# Side-chain swaps in a nanobody against a Haladaptatus DUF7344 domain-containing protein

Target, the DUF7344 domain-containing protein: MAETRDDQRDDRTAVRRRTGITSSFRRAIQTLGLNALLRLPPEVYDALSSEHRRTVIGYLHENDGKATMAELATHLVTAGVESDEKRARTALRHIHLPKLAEGGLVEWVPHRETVVFGCLMGQ

Starting nanobody, numbered sequentially like the target: QVQLQESGGGLVQPGGSLRLSCAASGDTFLIVAVGWYRQAPGHQRELVAVKIVRRSPEYTESVKGRFTISRDNARKMVYLQMNSLKPEDTAVYYCNAIRLRVTPSPVDAEDYWGQGTQVTVSS

Modelled complex:
């Protein structure tokens, strides 16, 4: 059809099949930046593999790179990725924040209430 | 969108030093790799130095011990200190950054490049 895949904003298939993946993919192929992307440590990929953890990162993005455990728990419930705040808080403390910290994406240790985003170029 | 601007290139005698700077602006959230590439006339662009989150800096063999990549996250700067320069280091040097987008949809990657800064090492 003449109109297929036209909204080429930043995602081309469902994201990906619609447009966005091809732009990023073509640029990566045309530059050596793909090499660095392919060499990300496994713990970075693992940290970003979960909808919960991507939702946490998104919240940090919108909140100047900082959040409390309570704020993140509330956000996970509001975003619909967890069912209640107590469960969200438990999962954050024992699963998600440890994995984000292992991936180098947040500065956090057990018993700390504050989570700070910690990637290469700051917030 | 991230914008990268290099500076610090110029003409230098063999054995001299230069420090390249790369200023990042725009939405620098979740940059997971930064690096320097170079391209001499008639050659493919090649990696010089790269810092990937959670990994030590890596260098192409011909510059190890002479070049050092570093960064200042608060100022959103990446640097390349180049010592003991040789004529074969003559090239346009490009700053590169890889940013991830992690909305609740599939993770995507964006690579950004500066315009380049000329380094000429001539006796």
């Amino acid at each position: 059809m003449a109109e297929t895949r036209d909204d080429q904003r930043d995602d081309r298939t469902a994201v990906r099949r619609r447009t966005g993946i091809t732009s990023s993919f073509r640029r990566a192929i045309q530059t050596l930046g793909l090499n660095a992307l392919l060499r990300l440590p496994p713990e970075v990929y693992d940290a970003l593999s979960s909808e919960h953890r991507r939702t946490v990162i998104g919240y940090l993005h919108e909140n100047d790179g900082k959040a409390t455990m309570a704020e993140l728990a509330t956000h996970l419930v509001t975003a619909g990725v967890e069912s209640d705040e107590k469960r969200a808080r438990t999962a954050l403390r024992h699963i998600h924040l440890p994995k984000l910290a292992e991936g180098g994406l947040v500065e956090w240790v057990p018993h700390r209430e504050t989570v700070v985003f910690g990637c290469l170029m700051g917030q | 969108q991230v914008q990268l601007q290099e500076s610090g290139g110029g003409l230098v005698q063999p054995g001299g030093s230069l420090r390249l700077s790369c200023a990042a602006s725009g939405d620098t959230f979740l940059i997971v790799a930064v690096g320097w590439y170079r391209q001499a006339p008639g050659h493919q662009r090649e990696l010089v130095a790269v810092k990937i989150v959670r990994r030590s800096p890596e260098y192409t063999e011909s510059v190890k011990g002479r070049f050092t990549i570093s960064r200042d996250n608060a100022r959103k700067m990446v640097y390349l200190q180049m010592n003991s320069l040789k004529p074969e280091d003559t090239a346009v040097y490009y700053c590169n950054a890889i940013r991830l987008r992690v909305t609740p949809s599939p993770v995507d990657a964006e690579d950004y490049w500066g315009q380049g800064t000329q380094v000429t090492v001539s006796s």

All structures and binding effects described here are predicted by computation, not measured experimentally.

## Trial 1

The swaps are K51→R + A109→D. In the binder, K51 of CDR2 rests against target L120, while A109 of CDR3 touches target L37 and hydrogen-bonds through its backbone to target S24. The pair is predicted to weaken binding greatly. The variant cannot be placed reliably, so its contacts are unknown. A carboxylate beside a leucine could be costly, but either swap may be responsible.

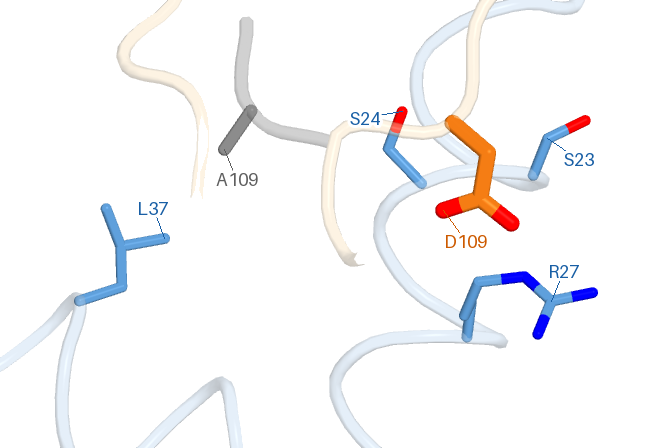
A109→D, overlaid on the earlier pose near target S24, R27 and L37, with the old side chain gray, the new one orange and target residues blue. Here and below, any dashes link polar atoms that lie close in one sampled model; a bond that most other predictions lack is treated as absent in the text.

## Trial 2

L30→S + V53→Q replaces two hydrophobic binder residues: L30 in CDR1 meets target F117, and V53 in CDR2 meets target L120. Predicted binding is sharply reduced. S30 only grazes F117, while Q53 reaches target V44 and hydrogen-bonds to the backbone of target G103, G104 and L120. These bonds may not repay the cost of burying a polar amide and giving up leucine's contact.

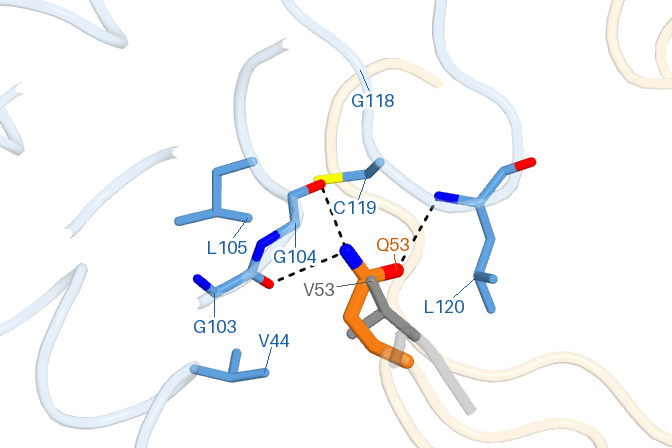
V53→Q among target V44, G103, G104 and L120.

## Trial 3

Next comes V53→I + D111→N. Binder V53 contacts target L120; D111, in CDR3, lies against target R27 and hydrogen-bonds to target T31. This variant is predicted to bind more tightly and becomes the best design so far. I53 keeps L120 and adds target V44, G104 and C119. N111 retains the T31 bond and trades R27 for target A28. Isoleucine plausibly fills a largely nonpolar hollow better than valine or glutamine, although N111 may also contribute.

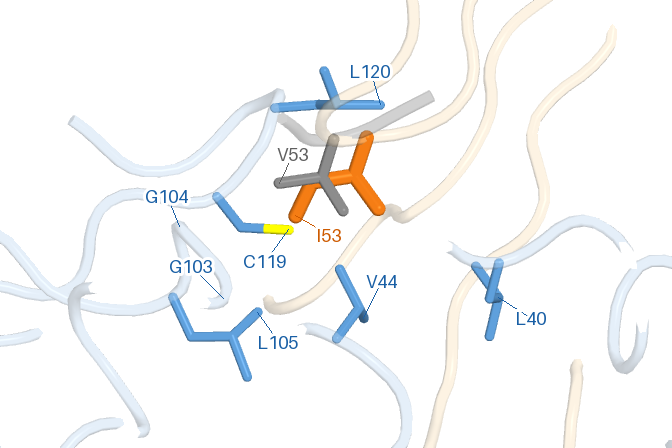
V53→I beside target V44, G104, C119 and L120.

## Trial 4

L30→S + I31→V shortens neighboring CDR1 side chains that touch target F117 and M121, respectively. The combination is predicted to be damaging. Both contacts survive, and V31 makes a backbone hydrogen bond with target L120, but CDR3 loses its contacts with target T22 and F25. Smaller side chains probably cover the hydrophobic surface less well. L30→S has now accompanied two setbacks, though never alone.

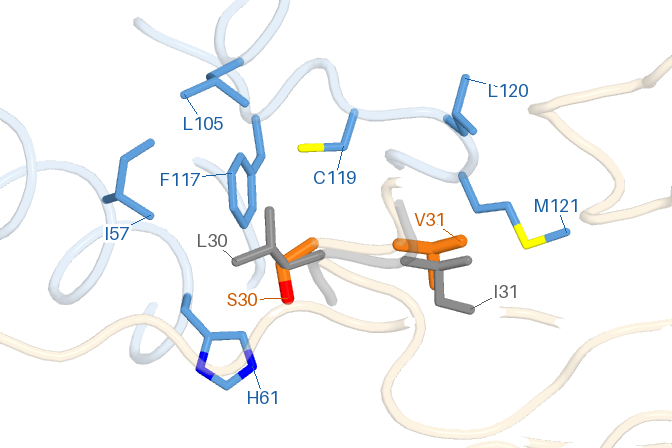
L30→S + I31→V near target F117, L120 and M121.

## Trial 5

P106→E changes a CDR3 proline that sits against target G20 and T22. The swap is predicted to strengthen binding and joins the best design so far. E106 itself only brushes target R54, but binder P104 gains a backbone hydrogen bond to that arginine. Removing the proline ring may let the loop settle differently, and a negative charge may suit the nearby arginine.

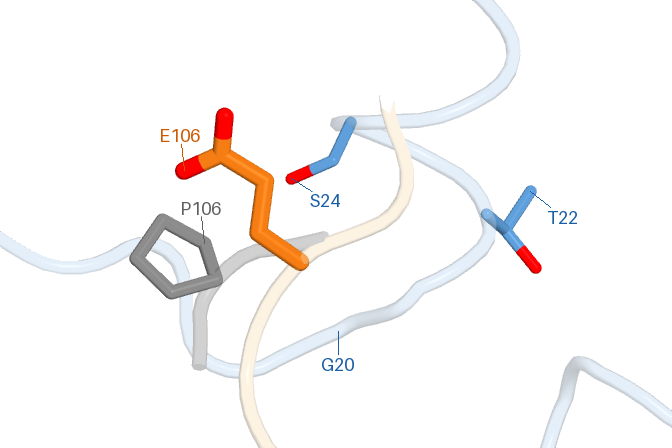
P106→E with target G20, T22 and S24.

## Trial 6

This trial combines R55→Q + V102→I + V107→I + D108→R. Binder R55, in CDR2, touches target P41 and hydrogen-bonds to the backbone of target R39, despite their like charges. In CDR3, V102 contacts target R54 and I57, V107 skims target L48 and R54, and D108 has no lasting partner.

The variant is predicted to bind far more weakly. Q55 loses the hydrogen bond, both isoleucines settle against L48 and R54, and I102 leaves I57. R108 finds no partner. The lost contacts may matter, as may added positive charge near an arginine-rich surface, but the causes cannot be separated.

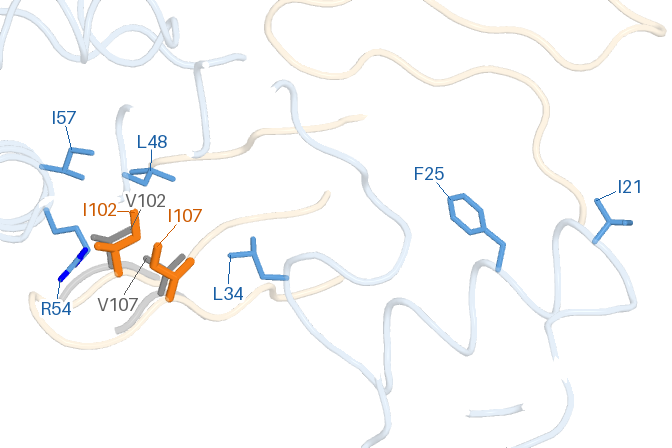
V102→I + V107→I near target L48, R54 and I57.

## Trial 7

The swaps are F29→Y + A33→P + V50→P + R55→K. In CDR1, F29 spans target H61, D64, G65, F117 and Q123, while A33 grazes target A36 and L120. In CDR2, V50 makes no steady contact, and R55 meets target R39 and P41.

Predicted binding is reduced, and the pose shifts. Y29 hydrogen-bonds to the D64 backbone and P33 touches target M121, but neither P50 nor K55 engages the target. Binder I31 loses its backbone bond to L120. The prolines may distort the strands supporting the loops, though neither is tested alone.

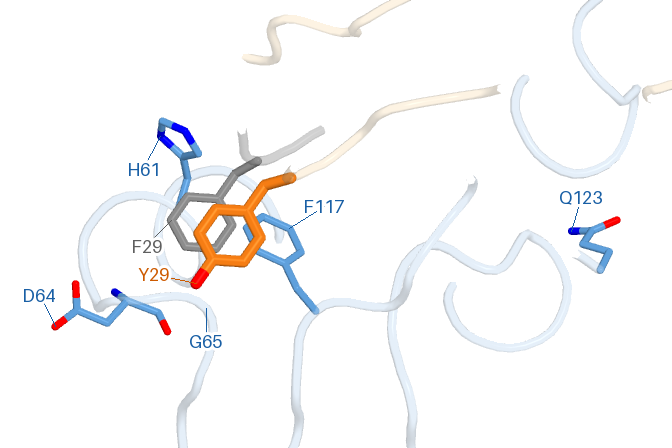
F29→Y beside target H61, D64, G65 and F117.

## Trial 8

F29→K puts a positive charge where the binder's ring meets target H61, D64, G65, F117 and Q123. Predicted binding is essentially unchanged, so the swap is not kept. K29 forms a salt bridge with D64 and still touches G65 and F117, but leaves H61 and Q123. An aromatic ring appears unnecessary here.

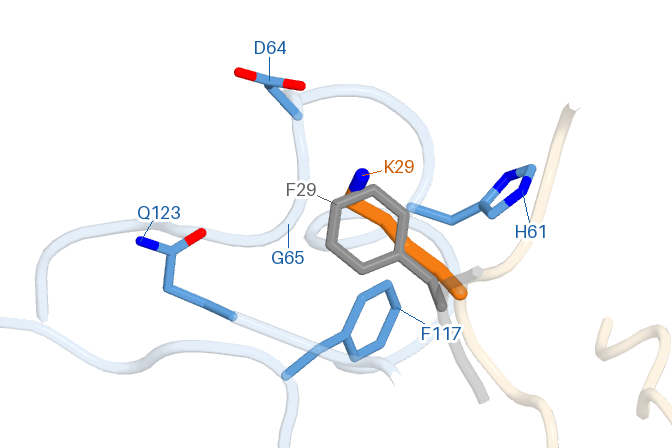
F29→K near target H61, D64 and F117.

## Trial 9

V34→L + V107→P alters two lightly engaged binder valines: V34 near target L120 and M121, and V107 near target L48 and R54. The pair is predicted to be tolerated, without displacing the best design so far. L34 meets its neighbors more fully, and P107 lies against target I21, S24 and F25. Binder I52 and A109 lose contact with target R39 and L37, respectively, so gains and losses may cancel.

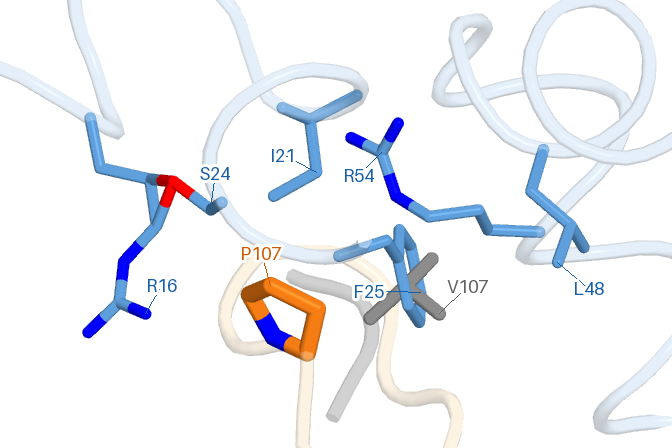
V107→P with target I21, S24, F25, L48 and R54.

## Trial 10

In I31→L + S105→Q, binder I31 starts against target M121, backbone-bonded to target L120, while S105 in CDR3 only brushes target R18 and R54. Predicted binding stays about level, and neither swap is retained. L31 still touches M121, but its backbone bonding moves to M121 and target G122. Q105 remains peripheral. A similarly sized aliphatic residue seems able to serve at position 31.

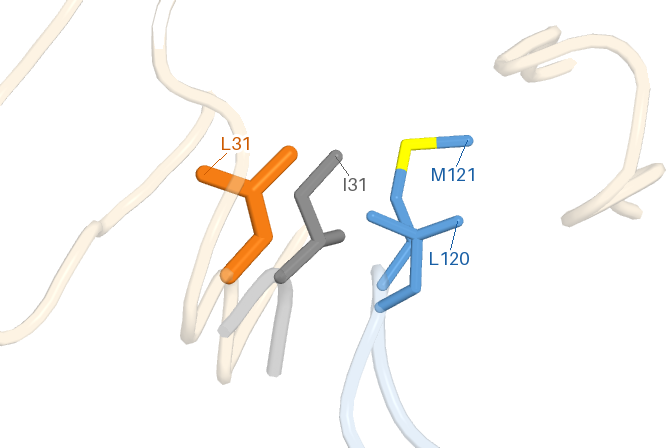
I31→L beside target L120 and M121.

## Trial 11

D27→T + I31→W changes both a polar and a nonpolar CDR1 contact. Binder D27 hydrogen-bonds to target H61, while I31 engages target L120 and M121. Together the swaps are predicted to weaken binding. The pose moves, leaving T27 only faintly touching target D64 and W31 only faintly touching L120. The hydrogen bonds of both old residues vanish, as does that from binder N73 to L120. Tryptophan may be too bulky here, though losing D27 could also matter.

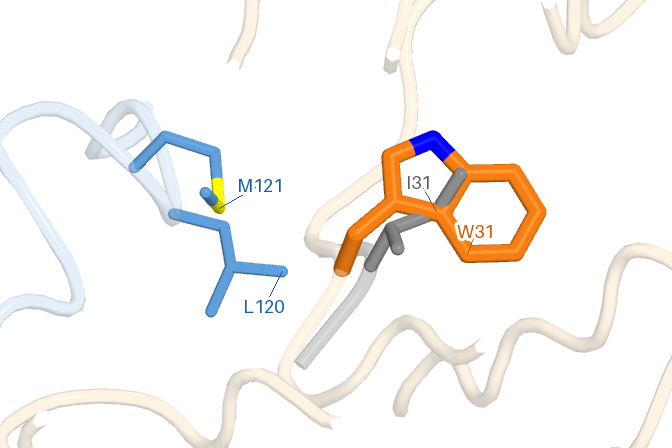
I31→W near target L120 and M121.

## Trial 12

The swaps are F29→S + V50→T + R54→K + D108→S. Binder F29 covers a patch including target H61 and F117. The binder's R54, in CDR2, touches target P41, G103 and G104 and hydrogen-bonds to the backbone of target E102. V50 and D108 lack steady partners.

Predicted binding is improved, making this the best design so far. S29 keeps only F117, K54 preserves the old contacts except P41, and T50 and S108 remain unengaged. The contacts do not explain the gain, and no single swap can take credit.

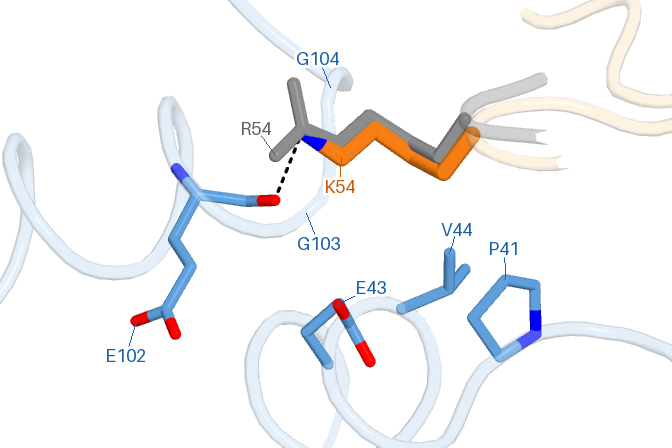
Binder R54→K near target P41, E102, G103 and G104.

## Trial 13

P104→Y replaces a CDR3 proline that touches target T55 and hydrogen-bonds through its backbone to target R54. The swap is predicted to be neutral and is not carried forward. Y104 keeps the bond and exchanges T55 for target E51. This suggests that the backbone matters more here than the side chain.

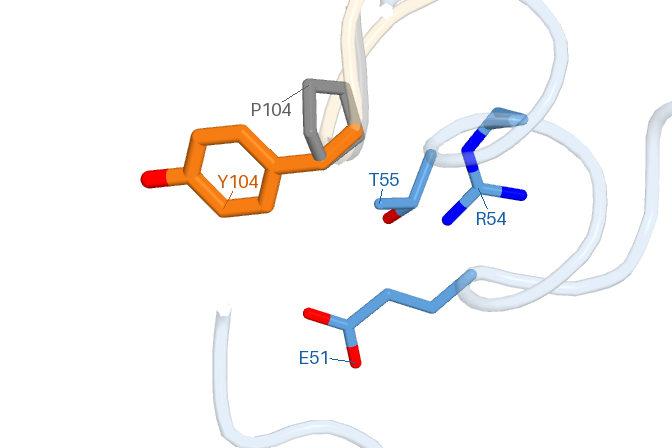
P104→Y with target E51, R54 and T55.

## Trial 14

S105→R lengthens a binder side chain that just reaches target R54. Predicted binding hardly moves, and serine stays. R105 makes similarly slight contact. As with glutamine earlier, the position seems too loosely engaged for its identity to matter much.

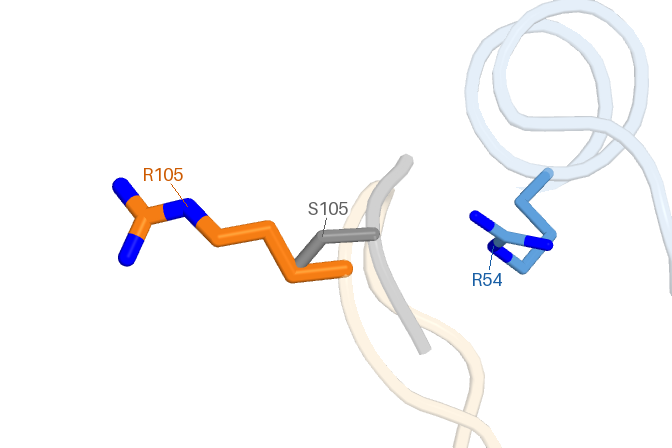
S105→R near target R54.

## Trial 15

P104→Y + V107→D alters two CDR3 residues around target R54. Binder P104 is backbone-bonded to it and touches target T55, while V107 now rests against both R54 and target L48. The variant is predicted to bind more weakly and is set aside. D107 forms a salt bridge with R54 but loses L48, and Y104 only grazes R54, whose backbone partner becomes binder T103. Since P104→Y alone is predicted to be neutral, aspartate is the likelier cause, at least in this pairing. Its salt bridge may not compensate for the lost nonpolar contact.

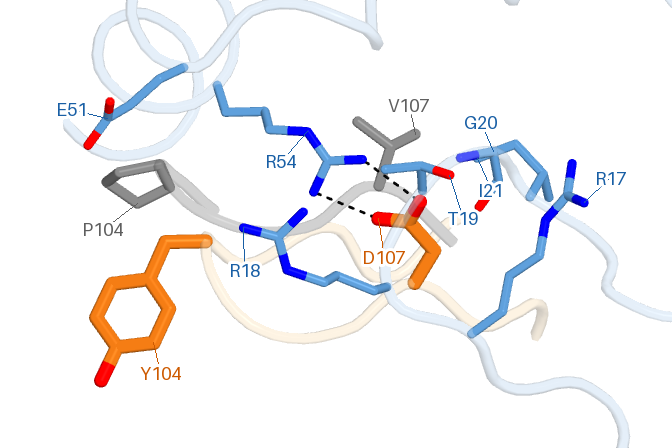
P104→Y + V107→D near target E51 and R54.

## The resulting design

The best design overall comes from trial 12 and carries F29→S + V50→T + V53→I + R54→K + P106→E + D108→S + D111→N. It is predicted to bind far more tightly than the starting nanobody, with a confidently modelled interface.

Its sequence: QVQLQESGGGLVQPGGSLRLSCAASGDTSLIVAVGWYRQAPGHQRELVATKIIKRSPEYTESVKGRFTISRDNARKMVYLQMNSLKPEDTAVYYCNAIRLRVTPSEVSAENYWGQGTQVTVSS

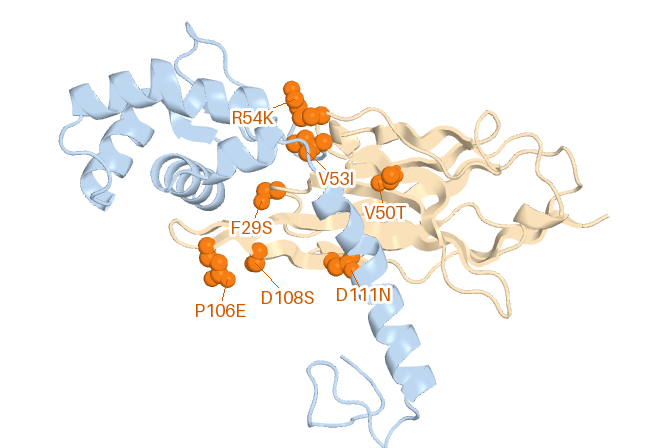
The final complex, with the target pale blue, the binder pale orange and side chains that differ from the start as orange spheres.

## What this target wants from a binder

The predictions favor aliphatic side chains against the target's F117–M121 stretch: leucine at binder position 30, isoleucine or leucine at 31, and isoleucine at 53. Hydrogen bonds from binder I31, R71 and N73 to the backbone of target L120 secure this region in the model.

Nearby, binder I52 covers target A36, R39 and L40. Polar support comes from binder D27 with target H61, K54 with the target E102 backbone, and E58 with target R39. In CDR3, the predictions favor glutamate over proline at 106, a backbone bond from 104 to target R54, and nonpolar residues at 102 and 107. Positions 29, 104 and 105 appear to accept varied side chains.

The predictions argue against aspartate at 107 and, on evidence from combined swaps only, against serine at 30, glutamine at 53, tryptophan at 31, aspartate at 109, prolines at 33 and 50, and replacing R55. A new hydrogen bond or salt bridge does not reliably improve predicted binding when it displaces a nonpolar contact.